Mutating a minibinder against a bacterial 8-oxo-dGTP diphosphatase

The target is a bacterial 8-oxo-dGTP diphosphatase, an enzyme that breaks down an oxidized nucleotide. Its binding site lies across several strands and neighboring loops, with nonpolar side chains flanked by charged ones. The binder has 64 residues and meets it mainly through two helices.

Target sequence: MLPIIVTAAILREGETVLITRRPLQSKHGGLWEFPGGKLDPNETPQEGLRRELREELGIDSEVGDIFEVVYFRYPQTPVLILAYECRHLDGVIQNIEVSEHRWVPVTELHRYDILPADAPIIARLQR

Starting binder sequence: MTRRERRERKIAAAQEVREDLYEAYGPEAPPYLIRTVNLVVARLERMNAADAARGLDDLDDDDQ

Here is the predicted structure of the unmutated complex.
């Protein structure tokens, strides 16, 4: 039972935020999340988040200030989530390693089955 | 809750991770995980220090 660190991107357009749907065959398949992923050993969180956005969505991004820090202790794998404000710089969003993406008004996030660990991030967005 | 108080809660969460990493791995805790946690804590502490220098400690978190 070893803690891991994951990054998450808060990408906004107006009152909407970007969420992505996990591939059906993956762990938690079909659930929605903020784009991001597990931190690799040779990266800062910012470098890893830029890499994940390229890999999952095909976009270049700027990673800004930390938005939220969540420690969610799953019994098997505790997770430290580092959520960062991000800005879309270039590229058309593509579903490369995700099954779907949507720009969702922050007031409508409750309509989506979003990973339970992201609840504090949603709460922060809706304040 | 103030911006300072919210950041202090984030710092505490990150410090819990560091404690759990040492408990799980002992002295062999992966250096990049420890280093990342330490950098996050330091960044949050610097943000609180910057607010204090500007007299902004008492701002509500909603006053972004």
């Amino acid at each position: 039972m070893l803690p891991i660190i994951v990054t998450a991107a808060i990408l906004r357009e107006g009152e909407t935020v970007l969420i992505t749907r996990r591939p059906l065959q993956s762990k938690h398949g079909g659930l929605w999340e903020f784009p991001g992923g597990k931190l690799d050993p040779n990266e800062t969180p910012q470098e890893g988040l830029r890499r994940e956005l390229r890999e999952e969505l095909g976009i270049d991004s700027e990673v800004g200030d930390i938005f939220e820090v969540v420690y969610f202790r799953y019994p098997q794998t505790p997770v430290l989530i580092l959520a960062y404000e991000c800005r879309h710089l270039d590229g058309v969003i593509q579903n490369i390693e995700v099954s779907e993406h949507r720009w969702v008004p922050v007031t409508e996030l409750h309509r989506y089955d979003i990973l339970p660990a992201d609840a504090p991030i949603i709460a922060r967005l809706q304040r | 809750m103030t911006r300072r108080e919210r950041r202090e809660r984030k710092i505490a969460a990150a410090q819990e991770v560091r404690e759990d990493l040492y408990e799980a791995y002992g002295p062999e805790a992966p250096p990049y995980l420890i280093r990342t946690v330490n950098l996050v804590v330091a960044r949050l502490e610097r943000m609180n220090a910057a607010d204090a220098a500007r007299g902004l400690d008492d701002l509500d978190d909603d006053d972004q």

All structures and effects described here come from computation, not experiment. Each candidate carries one mutation in the binder and is compared with the best design so far, initially the starting sequence.

Problem. Tyr32, in the binder's second helix, rests against target Leu39, Asp40 and Pro41. Does mutating Tyr32 to Glu gain or lose predicted affinity?

Solution. It loses a great deal and is discarded. No reliable bound arrangement emerges, so the new contacts are unknown. Plausibly, a negative charge suits neither the nonpolar leucine and proline nor the acidic aspartate.

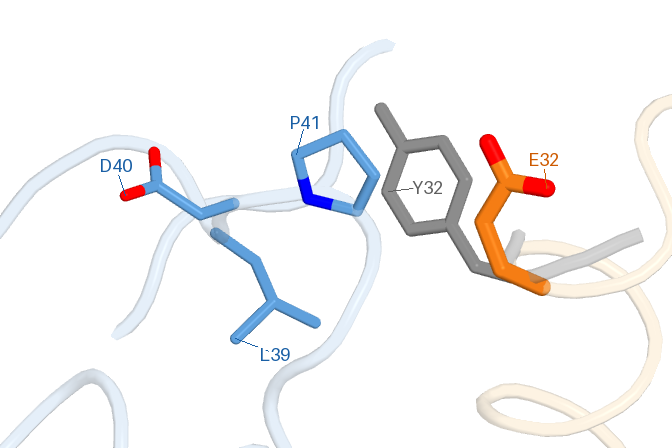
Tyr32 to Glu, with the old side chain gray, the new one orange, and target Leu39, Asp40 and Pro41 blue. The close-ups each come from a single predicted structure, whose polar contacts are dashed; a bond that most other predictions lack is treated as absent in the text.

Problem. Ala13, in the first helix, grazes target Val69 and Tyr71. Which way does predicted affinity move with Ala13 to Ser?

Solution. It stays about level, so alanine remains. Serine only brushes Tyr71, and its hydroxyl apparently adds little.

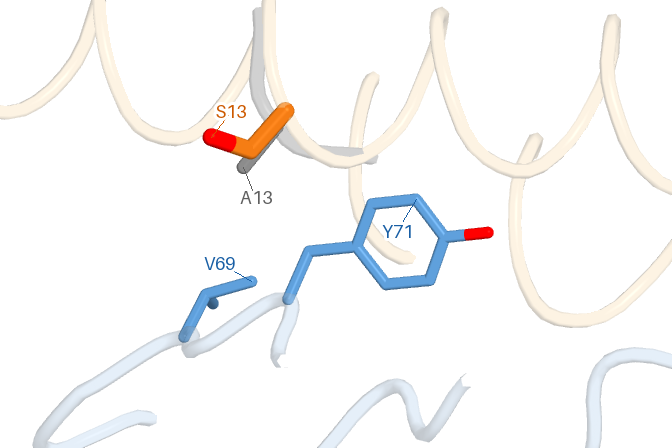
Ala13 to Ser beside target Val69 and Tyr71.

Problem. Arg43, in the second helix, forms a salt bridge with target Asp65 and a hydrogen bond to the Gly64 backbone. Is Arg43 to Asn tolerated?

Solution. Yes, with predicted affinity about unchanged, though it is not adopted. Asparagine gives up both bonds and lies against target Ile66, suggesting that they are dispensable or that the new contact compensates.

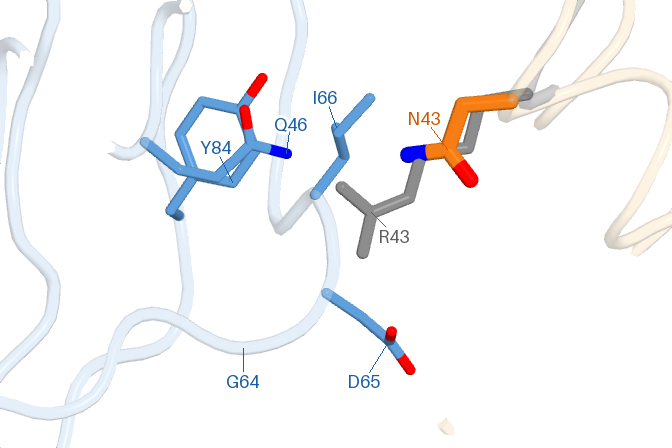
Arg43 to Asn near target Gly64, Asp65 and Ile66.

Problem. Leu44, in the second helix, just reaches target Ile66 and Val69. How does Leu44 to Phe rate for predicted binding?

Solution. Neutral, most likely, and leucine stays. The ring presses on both residues, but binder Lys10 loses its packing against target Glu68 and Val69, which may cancel the gain.

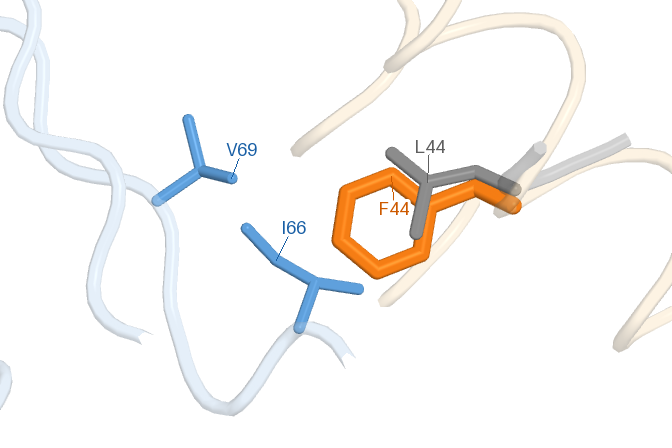
Leu44 to Phe beside target Ile66 and Val69.

Problem. Leu33, in the second helix, sits against target Ile5. Does Leu33 to Met enhance binding?

Solution. No, predicted binding is essentially unaltered, and leucine is retained. Methionine keeps the Ile5 contact, as might be expected of a similarly sized nonpolar side chain.

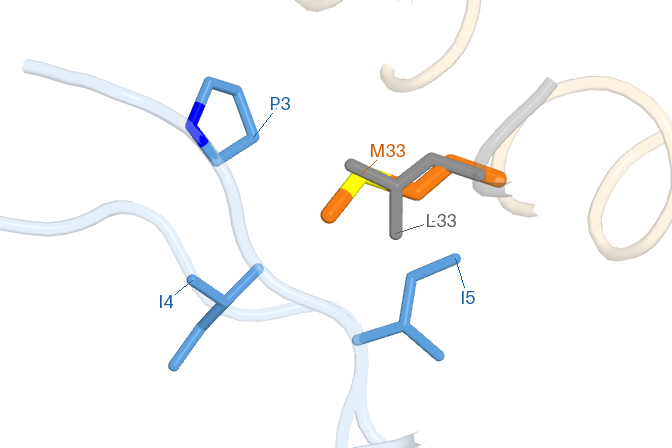
Leu33 to Met near target Pro3, Ile4 and Ile5.

Problem. Lys10, in the first helix, lies against target Glu68 and Val69, forms a salt bridge with Glu68 and hydrogen-bonds to the Phe67 backbone. It is also near target Arg124. Does Lys10 to His gain or lose affinity?

Solution. It gains predicted affinity and becomes the best design so far. Histidine keeps the packing and hydrogen-bonds to Glu68, while binder Arg9 picks up a salt bridge to that glutamate in this model. A largely neutral ring probably satisfies Glu68 without the repulsion between lysine and Arg124.

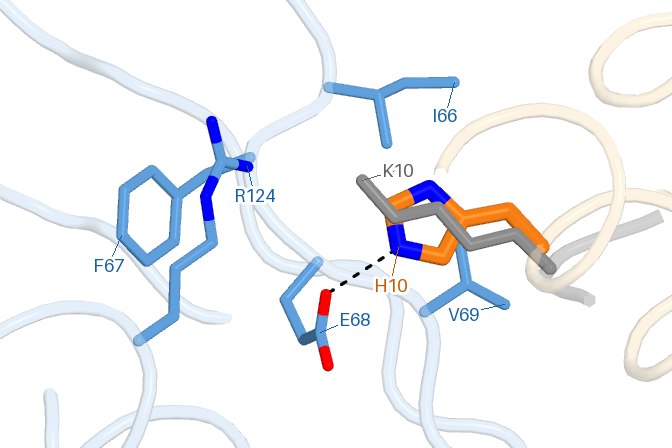
Lys10 to His among target Phe67, Glu68, Val69 and Arg124.

Problem. Met47, in the second helix, leans on target Asp65. Which way does predicted affinity move with Met47 to Leu?

Solution. It hardly moves, so methionine stays. Leucine makes only a glancing contact with Asp65, and nonpolar packing on this charged residue is probably worth little.

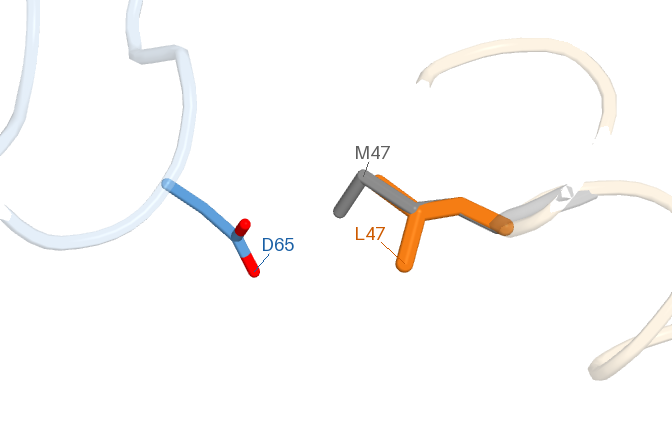
Met47 to Leu beside target Asp65.

Problem. Val17, in the first helix, contacts target Tyr71 and Leu80. Is Val17 to Phe tolerated?

Solution. Yes, and predicted affinity even improves, so Phe17 joins His10 in the best design so far. The ring keeps both contacts and extends to target Pro3, Ile4 and Ile5, while binder Tyr25 and Pro30 gain contacts with target Pro3 and Leu2, respectively. It likely fills nonpolar space that valine cannot reach.

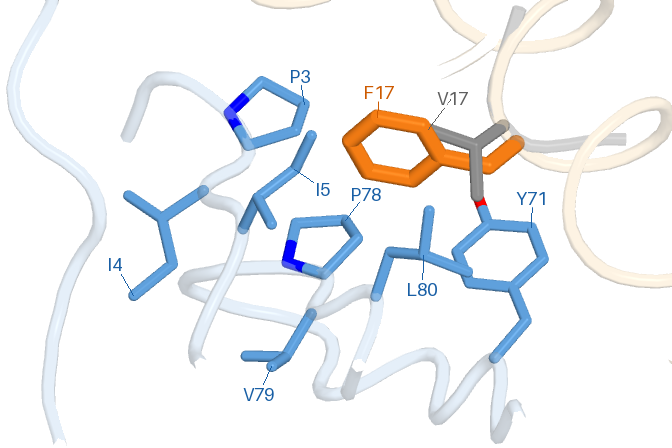
Val17 to Phe among target Pro3, Ile4, Ile5, Tyr71 and Leu80.

Problem. Binder Tyr32 still covers target Leu39, Asp40 and Pro41. How does Tyr32 to Val rate?

Solution. Most likely neutral for predicted binding, so tyrosine stays. Valine holds Leu39 and Pro41 but lets go of Asp40. Together with the glutamate result, this suggests that nonpolar contact matters more here than an aromatic ring.

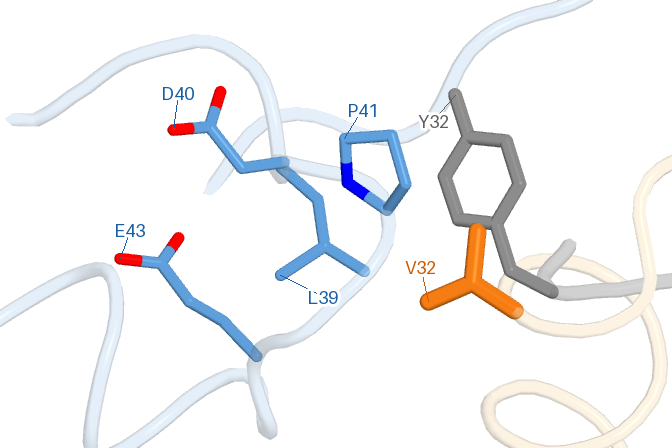
Tyr32 to Val beside target Leu39, Asp40 and Pro41.

Problem. Binder Phe17 lies among target Pro3, Ile4, Ile5, Tyr71 and Leu80. Does Phe17 to Tyr enhance binding?

Solution. No, the prediction is much the same, and phenylalanine is kept. Tyrosine retains most contacts, reaches target Val79 and hydrogen-bonds to the Ile4 backbone. That bond may merely repay the cost of taking a hydroxyl out of water, leaving the ring as the useful feature.

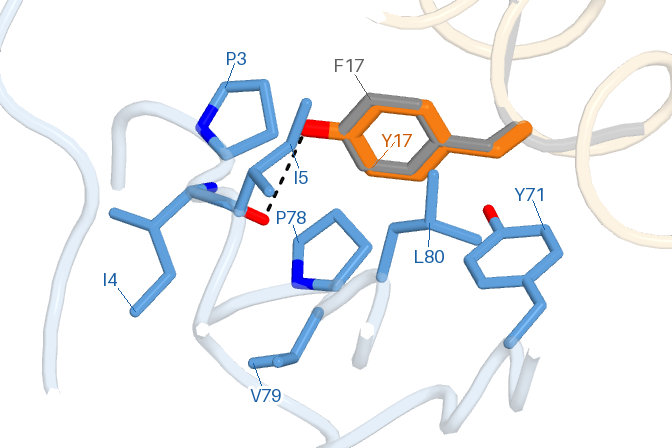
Phe17 to Tyr among target Pro3, Ile4, Ile5, Tyr71, Val79 and Leu80.

Problem. Asp20, in the first helix, touches and hydrogen-bonds to target Tyr71 and forms a salt bridge with Arg73. Does Asp20 to Gly gain or lose affinity?

Solution. Neither, as predicted affinity is roughly conserved, and aspartate remains. Glycine only skims target Pro3 and Tyr71. The lost bonds may be worth little in competition with water, or new contacts from binder Phe17 and Ala24 may offset them.

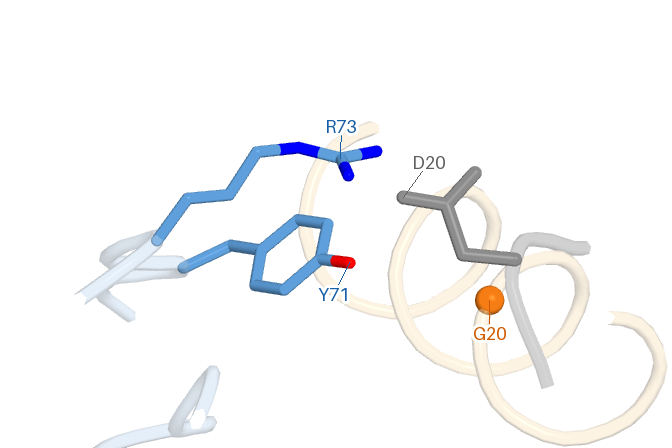
Asp20 to Gly near target Tyr71 and Arg73.

Problem. Glu16, in the first helix, also rests on target Tyr71 and pairs with Arg73. Which way does predicted affinity move with Glu16 to Gln?

Solution. It stays put, and glutamate is retained. Glutamine preserves the Tyr71 contact without the salt bridge, perhaps at little cost because binder Asp20 still pairs with Arg73.

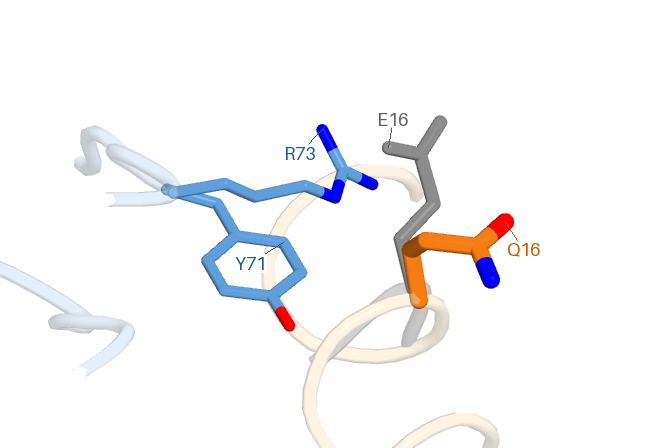
Glu16 to Gln near target Tyr71 and Arg73.

Problem. Thr36, in the second helix, nestles against target Ile5, Leu39 and Pro45. Is Thr36 to Ser tolerated?

Solution. Yes, predicted affinity is about the same, and the design keeps threonine. Serine, a methyl group smaller, holds only Pro45. The contacts do not explain why that loss is harmless.

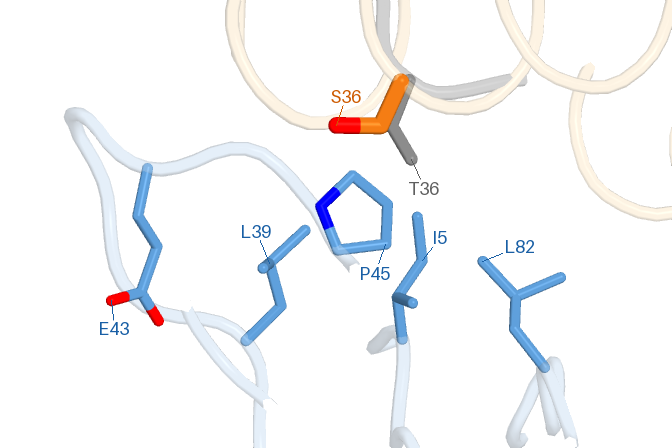
Thr36 to Ser near target Ile5, Leu39 and Pro45.

Problem. Leu21, in the first helix, sits against target Pro3. How does Leu21 to Lys rate?

Solution. Harmful to predicted binding, most likely, so it is dropped. Lysine finds no lasting contact with the target. A charged side chain probably cannot replace leucine's nonpolar fit against proline, one helical turn from binder Phe17.

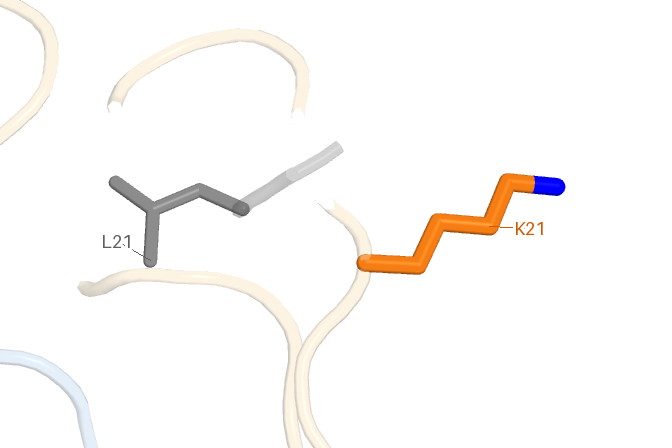
Leu21 to Lys, with the old binder overlaid on the new pose and no target residue near enough to draw.

Problem. Tyr25, in the first helix, lies over target Leu2 and Pro3. Does Tyr25 to Leu enhance binding?

Solution. No, predicted binding is essentially unaltered, and tyrosine stays. Leucine only grazes Leu2, suggesting that the ring's contacts here contribute little.

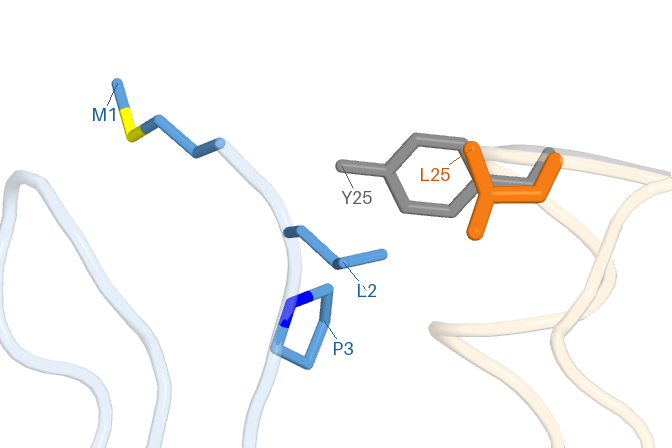
Tyr25 to Leu near target Met1, Leu2 and Pro3.

Problem. Starting again from binder Tyr25 on target Leu2 and Pro3, does Tyr25 to Glu gain or lose affinity?

Solution. Neither, by prediction, and it is not carried forward. Glutamate still contacts Leu2. This position may be exposed enough for a charge to remain in water.

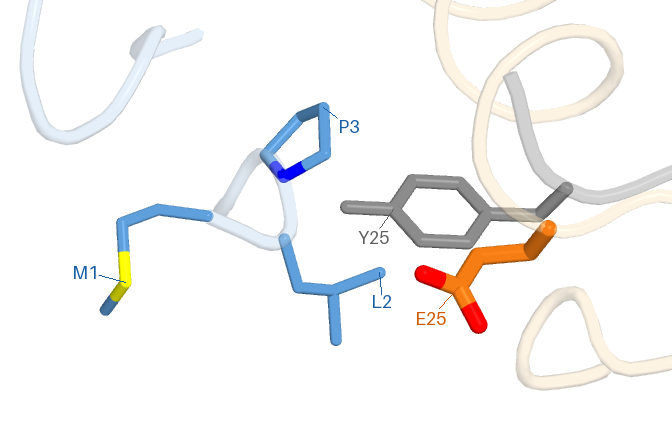
Tyr25 to Glu near target Met1, Leu2 and Pro3.

Problem. Asp61, in the binder's acidic tail, forms a salt bridge with target Arg127. Which way does predicted affinity move with Asp61 to Phe?

Solution. It holds about steady, so aspartate remains. Phenylalanine makes no persistent contact, while binder Asp62 settles against Arg127. The tail is probably flexible enough for a neighbor to substitute.

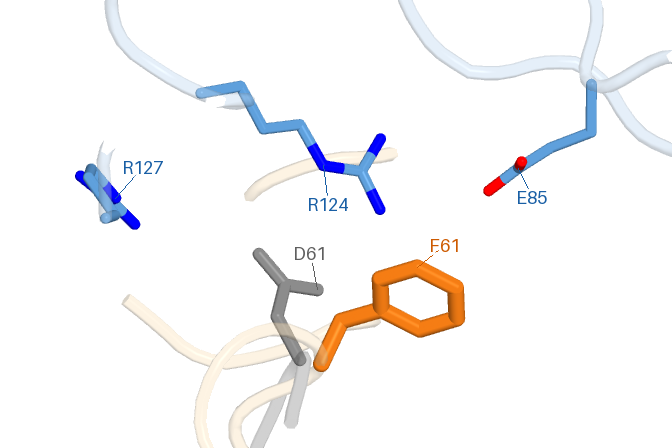
Asp61 to Phe near target Arg124 and Arg127.

The best design overall combines Lys10 to His with Val17 to Phe. It has a confidently modelled interface and is predicted to bind far better than the starting design.

Final binder sequence: MTRRERRERHIAAAQEFREDLYEAYGPEAPPYLIRTVNLVVARLERMNAADAARGLDDLDDDDQ

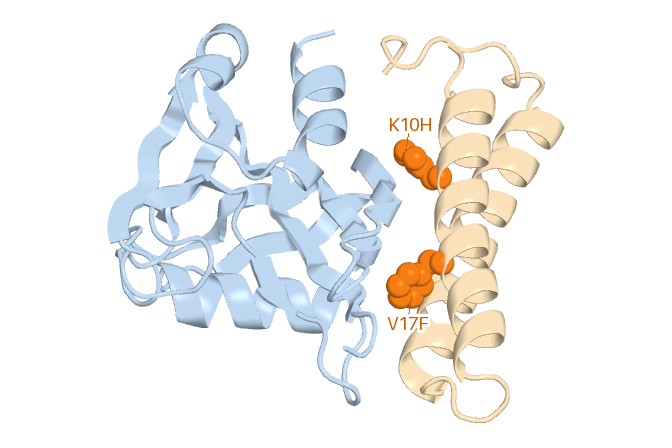
The final complex, with the target pale blue, the binder pale orange, and the side chains of His10 and Phe17 as orange spheres.

The predictions favor an aromatic ring, Phe or Tyr, at binder position 17 to span the target's Pro3, Ile5, Tyr71 and Leu80. Beside it, they favor nonpolar leucine at 21 against target Pro3. At binder position 10 they prefer histidine, which bonds to target Glu68 without placing a full positive charge near Arg124. Position 32 appears to need a side chain that can cover target Leu39 and Pro41, and either Tyr or Val serves.

The mutations to avoid put charge against these nonpolar surfaces, namely Lys at binder position 21 and especially Glu at 32. The binder's salt bridges from positions 16, 20, 43 and 61 can each be given up singly with little predicted effect, and positions 13, 25, 33, 36, 44 and 47 accept the substitutions tried.